# Redesigning a minibinder against a DinB-like protein from Thermonema

A proline sits in a loop between two short strands of the target, a DinB-like domain-containing protein from Thermonema, with its nonpolar ring available to a partner. Around it lie basic side chains, several histidines and a stretch rich in leucine. The starting binder is a 66-residue protein with three helices.

Target sequence: MSKQKAHWLQRLQSMNQELEAFLRNIEAYNEQELHFKPAEDAWSIAQVINHLVLGETGTMSYIQKKLSYGPPPELTLLHRLRGQLLKLMLSLPLKFKAPAVVSHLPEQPDVAALIEQWRNTRRQMEEFIKNMPEEYEHKALFKHPISGRMGMGEILSFWEEHLRHHIRQIKRIEQRLAAIASKT

Starting binder: SNPVKKHLKTKEERKLYLKLFKEQDKLSKKSYSPKDPDYTEEERKFFKLVFGDLPEQQKEIIKQLE

Folding the sequences together gives this model.
């Protein structure tokens, strides 16, 4: 196994530890808490989870499908720079309303099924890194609609920061739930 | 106040990142177009749905840097 694959597998393992810590907190909520919307045009905790899972499953589906068509394109320095720009964008504490996206998620997603899908997707990524040809270590495996082409390092950075970005959103929902509970 | 300027403290950084985000905004518009050859129609619809909030976040960053 190459040094690069070993590094990415260690990184994914660390990311999975962060995910499991988050999921332990989520599993403590009842159905009313999971589906609580802080505003009519805002996501519930369950809908944020659904969004995160779709982002990662969509990534894996794209990679698998495009590799069935042929070899992936070269990864350039500019592609890597754009990946860092996306990471910065996700790290910023911007307040933003996204009502159009809310209308396309199920009203009450099945959180237990989503968690199982998420874990399965992370296992799929682990197996992909283990089994991918070494020549793909320098190739663009995914095309992000915002930042463009991404290699494995940029994909993992996106998954990591995207989760953190939405954990901050979920913490705000939790604060609203706690405020309601303290008034009753 | 302005959380983007809190993270990008120098005039040179703000100028550079404004250029970079404007170029990325152009790229994201192409990605969501119905004729991008790197996405099938199903992929384009899916990513527009799933990541549709990100172009608005990018526009807000540009606004805060201008």
């Amino acid at each position: 196994m190459s040094k690069q694959k070993a590094h990415w597998l260690q990184r994914l393992q660390s990311m999975n530890q962060e995910l499991e810590a988050f999921l332990r907190n989520i599993e403590a909520y009842n159905e009313q808490e999971l589906h609580f919307k802080p505003a009519e045009d805002a996501w519930s905790i369950a809908q944020v989870i659904n969004h995160l899972v779709l982002g990662e499953t969509g990534t894996m589906s794209y990679i698998q499908k495009k590799l069935s068509y042929g070899p992936p394109p070269e990864l350039t320095l500019l592609h890597r720079l754009r990946g860092q720009l996306l990471k910065l964008m996700l790290s910023l504490p911007l307040k933003f309303k996204a009502p159009a996206v809310v209308s396309h998620l199920p009203e009450q997603p099945d959180v237990a099924a989503l968690i199982e899908q998420w874990r399965n997707t992370r296992r799929q990524m682990e197996e992909f890194i283990k089994n991918m040809p070494e020549e793909y270590e320098h190739k663009a495996l995914f095309k992000h609609p915002i930042s463009g082409r991404m290699g494995m390092g940029e994909i993992l950075s996106f998954w990591e920061e995207h989760l953190r970005h939405h954990i901050r959103q979920i913490k705000r929902i939790e604060q609203r739930l706690a405020a309601i509970a303290s008034k009753t | 106040s302005n959380p983007v300027k809190k993270h990008l403290k120098t005039k040179e950084e703000r100028k550079l990142y404004l250029k970079l985000f404007k170029e990325q905004d152009k790229l994201s518009k192409k990605s969501y177009s119905p004729k991008d050859p790197d996405y099938t129609e199903e992929e384009r619809k899916f990513f527009k749905l799933v990541f549709g909030d990100l172009p608005e976040q990018q526009k807000e960053i540009i606004k805060q840097l201008e």

That proline is the target's Pro145. The binder's second helix runs past it, a binder loop meets the neighbouring Lys143, and the third helix lies across the target's Gly55 and Gly58.

Nothing here was tested at the bench: all structures and effects on binding are computed. Each variant is compared with its parent, the best design up to that point. Replacements are always in the binder.

## 1. Position 38

With asparagine in place of Asp38, predicted binding is weaker. The aspartate, in the binder's loop, forms salt bridges with the target's Lys143 and Arg149 and a backbone hydrogen bond to its Tyr62. Asparagine only rests against Lys143. Since the two side chains are nearly the same shape, the missing negative charge is the likely cause.

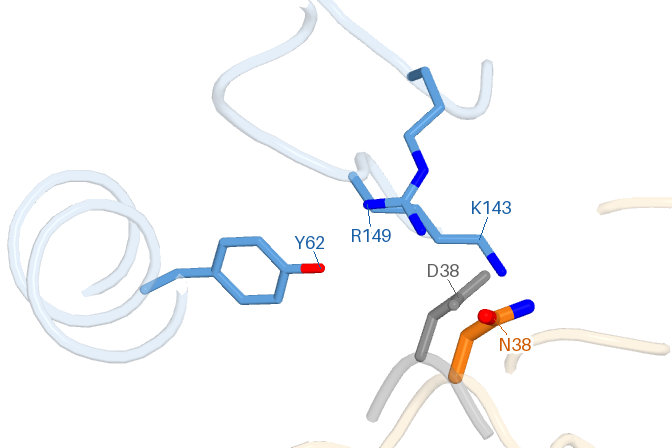
Asparagine in place of Asp38 beside the target's Tyr62, Lys143 and Arg149, with the old side chain gray, the new one orange and target residues blue. Here and below, any dashes link polar atoms that lie close in one sampled model; the discussion ignores those that don't recur across predictions.

## 2. Positions 38 and 39

Glutamate in place of Asp38, with glutamine in place of Tyr39, scores below the parent. Glutamate preserves the salt bridges. Glutamine, however, merely grazes the target's Lys66, whereas tyrosine lies against the target's Tyr62, Lys143 and Pro145 and hydrogen-bonds to the Lys143 backbone. Losing the ring is a plausible explanation, though the longer acid may also contribute.

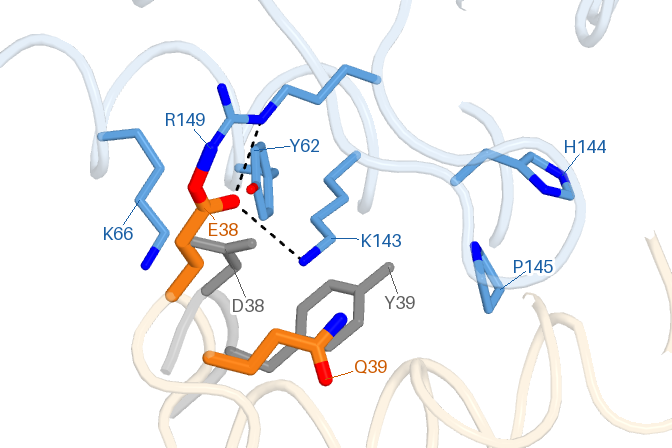
Glutamate in place of Asp38 and glutamine in place of Tyr39, near the target's Tyr62, Lys143, Pro145 and Arg149.

## 3. Positions 36, 54 and 58

This variant has glutamate in place of Asp36, tyrosine in place of Leu54 and methionine in place of Gln58. Predicted affinity decreases. Positions 36 and 58 keep their target partners, Lys143 and Met89 respectively. In the third helix, the tyrosine retains leucine's contacts with the target's Met89 and Ile146, adds Leu86, Leu90 and His144, and hydrogen-bonds to His162.

Elsewhere, the binder's Phe21 leaves Met89 and its Asp38 loses the bond to Tyr62. The bulky ring may displace its neighbours, but no replacement is tested alone.

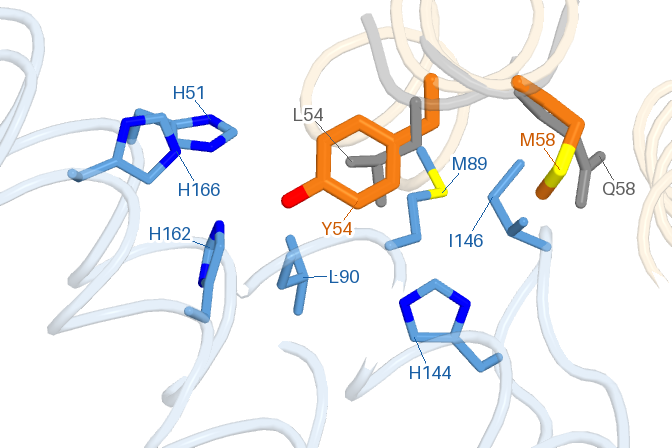
Tyrosine in place of Leu54 and methionine in place of Gln58, with the target's Met89, Leu90, Ile146 and His162.

## 4. Position 28

Leucine in place of Ser28 is predicted to impair binding. Either side chain touches the target's Ile146 from the second helix, so the extra bulk finds no new partner. Pro145 of the target loses contact with the binder's Tyr39 and gains it with Phe47. This suggests a local shift without clearly explaining the result.

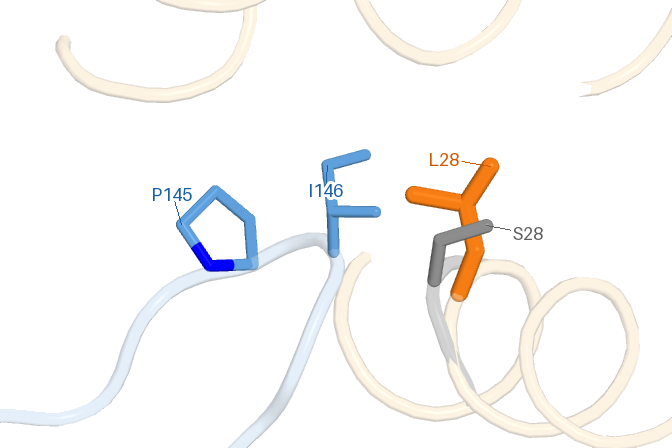
Leucine in place of Ser28, next to the target's Pro145 and Ile146.

## 5. Positions 36, 46 and 57

With phenylalanine in place of Asp36, glycine in place of Phe46 and serine in place of Gln57, the variant scores far below the parent. Position 36 loses its salt bridge to the target's Lys143, and position 57 its hydrogen bond to the target's His165. Glycine abandons the target's Leu54 and Gly58, which the phenylalanine ring covered, and it also tends to destabilize helices. These losses may add up, but their shares are unknown.

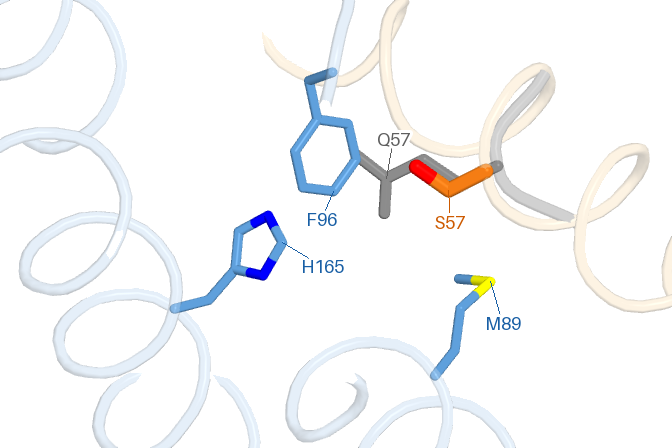
Serine in place of Gln57, with the target's Met89, Phe96 and His165.

## 6. Position 55

Alanine in place of Pro55 is predicted to improve binding. Proline sits against the target's Ile146, which alanine hardly reaches. The binder's Leu54 moves from Ile146 to the target's Leu90, while its Val4 and Phe47 pick up the target's Leu94 and Pro145. Proline lacks the backbone NH that a helix uses for hydrogen bonding, so alanine may let the third helix settle better. This variant becomes the parent.

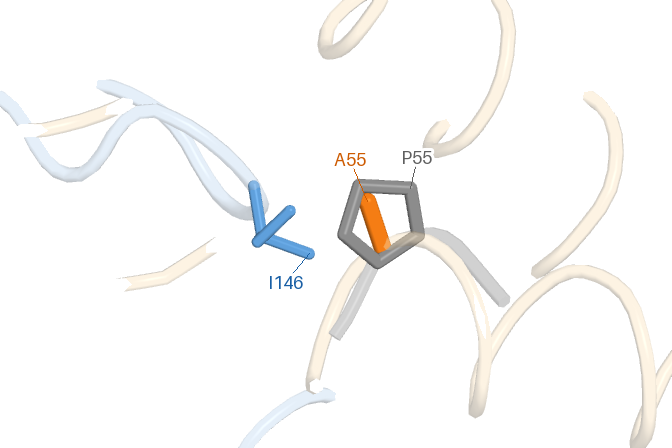
Alanine in place of Pro55, beside the target's Ile146.

## 7. Positions 28, 54 and 56

Given leucine in place of Ser28, methionine in place of Leu54 and threonine in place of Glu56, predicted binding is essentially unchanged. Leu28 now reaches the target's Pro145 as well as Ile146. Methionine keeps the target's Met89, Leu90 and Phe158 and adds His144 and His162, while threonine lets go of the target's Phe96. Leu28 was unfavourable alone, so either its companions offset it or the new parent accommodates it. The parent stays.

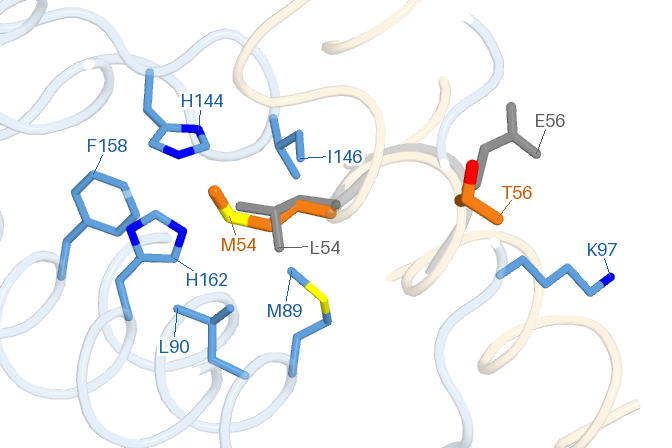
Methionine in place of Leu54 and threonine in place of Glu56, with the target's Met89, Leu90, His144 and Phe158.

## 8. Positions 27, 46 and 57

Here the binder has valine in place of Leu27, tyrosine in place of Phe46 and glutamate in place of Gln57. Predicted binding is stronger. Valine stays against the target's Arg82 and adds Ser147. Tyrosine still covers the target's Leu54 and Gly58 and gains a hydrogen bond to that leucine's backbone. Glutamate keeps the target's Leu94 and the hydrogen bond to His165, but gives up one to the Met89 backbone.

Adding a polar group while preserving a ring's packing is a plausible benefit, although the credit belongs to the set. All three replacements carry forward.

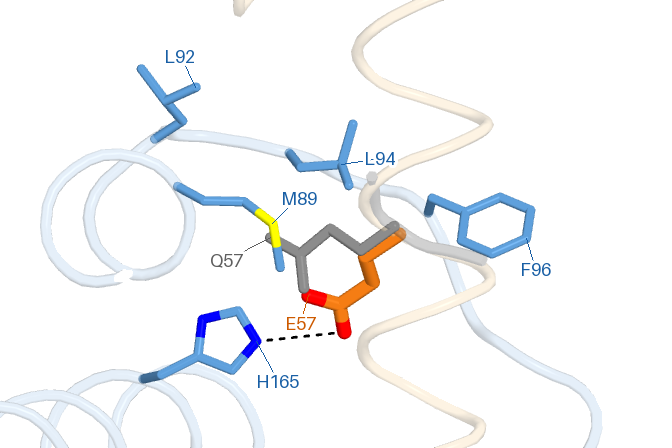
Glutamate in place of Gln57, among the target's Met89, Leu94 and His165.

## 9. Position 40

Serine in place of Thr40 scores about level with the parent and is not kept. Both loop residues only brush the target's Lys65 and Lys66, so the methyl group appears to contribute little. The binder's Asp38 loses a backbone hydrogen bond to Lys66 at no evident cost.

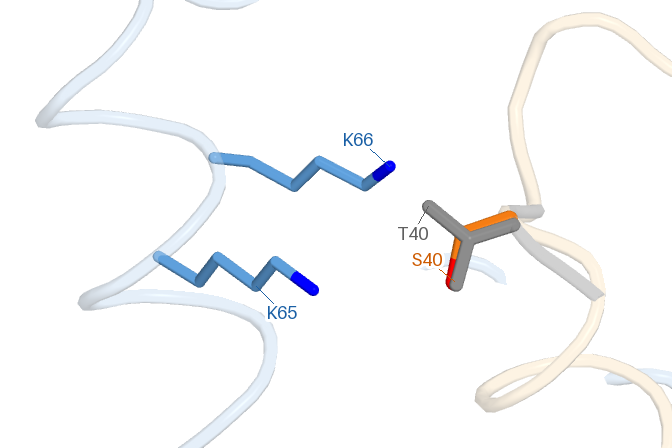
Serine in place of Thr40, near the target's Lys65 and Lys66.

## 10. Positions 4, 56 and 64

Isoleucine in place of Val4, serine in place of Glu56 and glutamate in place of Gln64 leave predicted affinity much the same. Isoleucine, in the first helix, makes firmer contact with the target's Leu94. Serine loses the target's Phe96 and Ala98, and position 64 loses a faint touch on Leu94. These contacts may be minor, or their effects may cancel. The parent is retained.

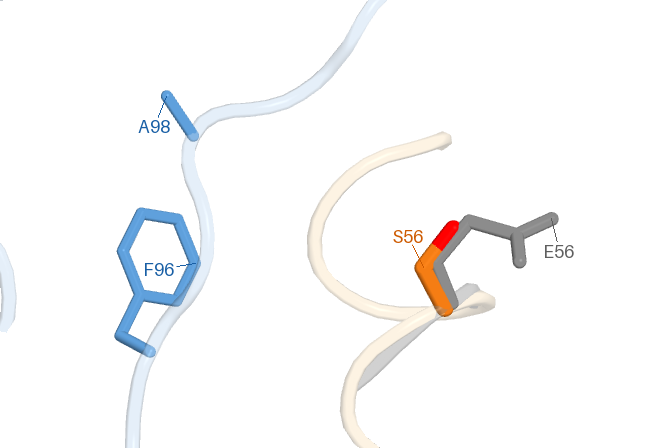
Serine in place of Glu56, with the target's Phe96 and Ala98.

## 11. Positions 8 and 51

With phenylalanine in place of Leu8 and tyrosine in place of Phe51, predicted affinity increases. Leu8, just after the first helix, has no lasting contact, whereas phenylalanine reaches the target's Leu88 and Leu92. Tyr51 remains against the target's His144, Pro145 and Phe158 but leaves Gly55 and His162. Burying more of the leucine patch is the more apparent benefit, though neither replacement is isolated. Both enter the new parent.

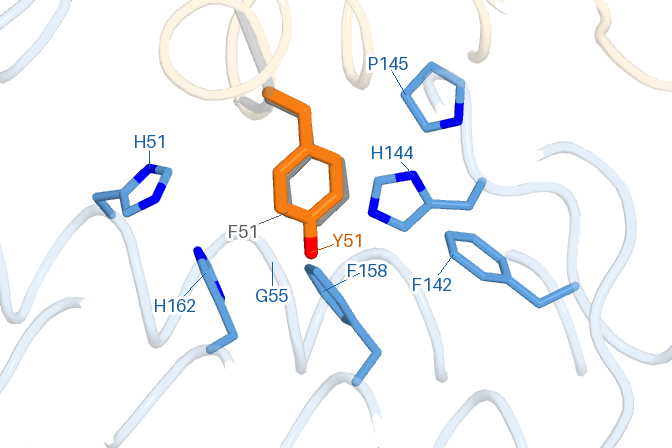
Tyrosine in place of Phe51, with the target's His144, Pro145, Phe158 and His162.

## 12. Position 56

For tryptophan in place of Glu56, predicted binding is about the same. The large ring lies against the target's Lys97 instead of Phe96, and the binder's Glu60 also leaves Phe96. Together with the threonine and serine variants, this suggests a permissive position. Glu56 stays.

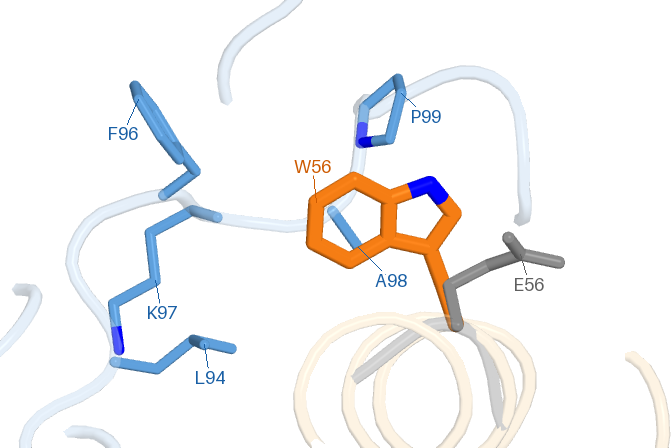
Tryptophan in place of Glu56, near the target's Phe96 and Lys97.

## 13. Positions 20 and 53

Phenylalanine in place of Leu20, with histidine in place of Asp53, scores on a par with the parent. Position 20 meets the target's Leu85 either way. Histidine keeps the target's Trp43, loses Pro99, and hydrogen-bonds to the target's His166 instead of His51. The exchange of polar partners seems roughly even, and neither replacement is adopted.

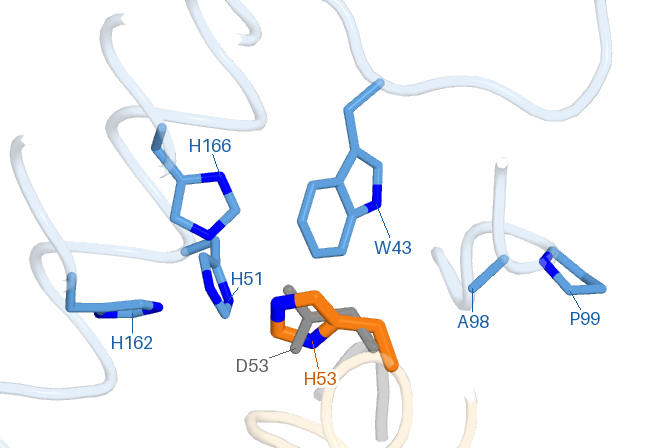
Histidine in place of Asp53, with the target's Trp43, His51, Pro99 and His166.

## 14. Position 57

Aspartate in place of Glu57 leaves predicted binding virtually unchanged. The shorter acid still touches the target's Leu94 but no longer hydrogen-bonds to His165. That bond therefore looks dispensable here, making it a less likely reason for the large drop in variant 5. Glu57 remains.

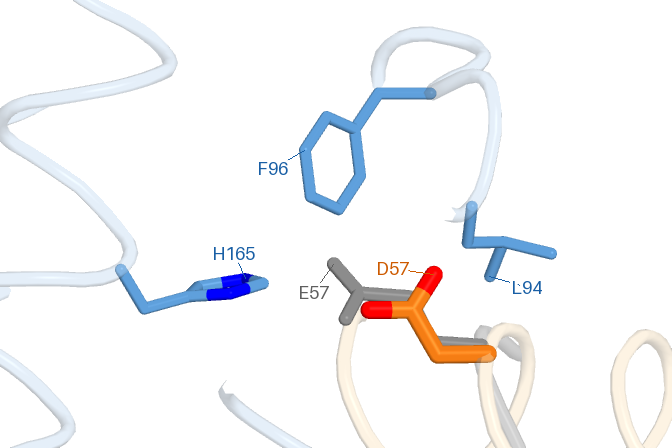
Aspartate in place of Glu57, beside the target's Leu94 and His165.

## 15. Positions 39, 43 and 54

With phenylalanine in place of Tyr39, aspartate in place of Glu43 and threonine in place of Leu54, predicted binding is reduced. Phenylalanine preserves the ring contacts but cannot hydrogen-bond to the target's Lys143 backbone. Aspartate leaves the target's Tyr62 and shifts the salt bridge from Lys66 to Lys65. Threonine keeps the target's Ile146 but loses Met89, Leu90 and Phe158. Underfilling that nonpolar pocket is one likely cost, though any of the replacements could contribute.

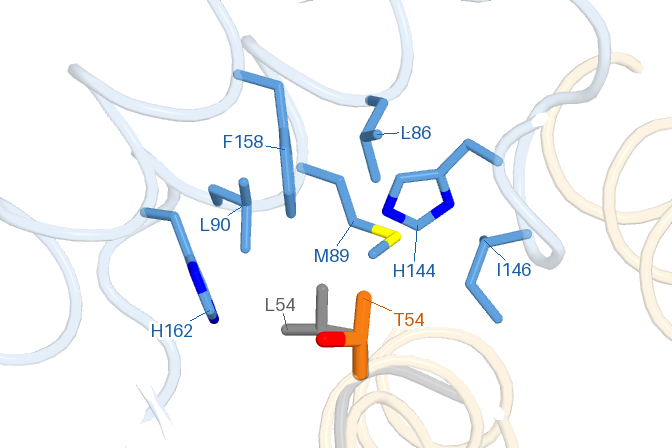
Threonine in place of Leu54, with the target's Met89, Leu90, Ile146 and Phe158.

## The resulting design

Variant 11 is the best overall. It carries Phe8, Val27, Tyr46, Tyr51, Ala55 and Glu57, scores far above the starting binder, and has a confidently predicted interface.

Final binder: SNPVKKHFKTKEERKLYLKLFKEQDKVSKKSYSPKDPDYTEEERKYFKLVYGDLAEEQKEIIKQLE

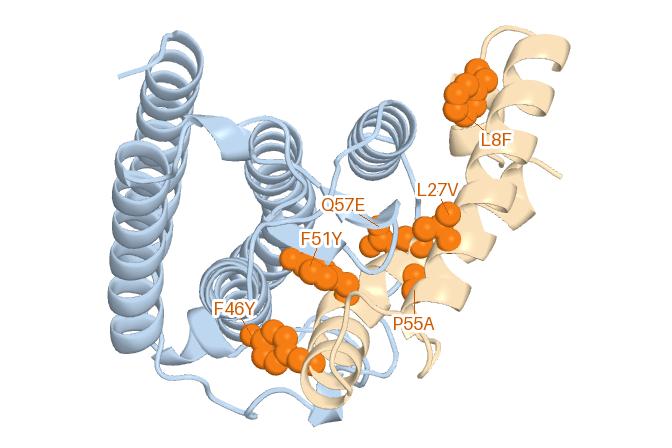
The final complex, with the target pale blue, the binder pale orange and side chains that differ from the start as orange spheres.

## What this target wants

The predictions favour an acidic binder loop, with Asp36 and especially Asp38 facing the target's Lys143 and the latter also reaching Arg149. They favour tyrosine at binder position 39, and aromatic rings at 46, 47 and 51, spanning the target's Gly58, Pro145 and Phe158. The target's nonpolar stretch from Leu85 to Leu94 suits the binder's Phe8, Tyr17, Phe21 and Ile61.

Binder position 54 appears to suit a medium-sized nonpolar side chain, leucine or perhaps methionine, and position 55 does better with alanine than proline. Positions 40, 56 and 57 tolerate some change.

On their own, removing the charge at binder position 38 and putting leucine at 28 are each predicted to weaken binding. Glutamine or phenylalanine at 39, glycine at 46, and tyrosine or threonine at 54 are also best avoided, though the evidence against them comes only from combined replacements.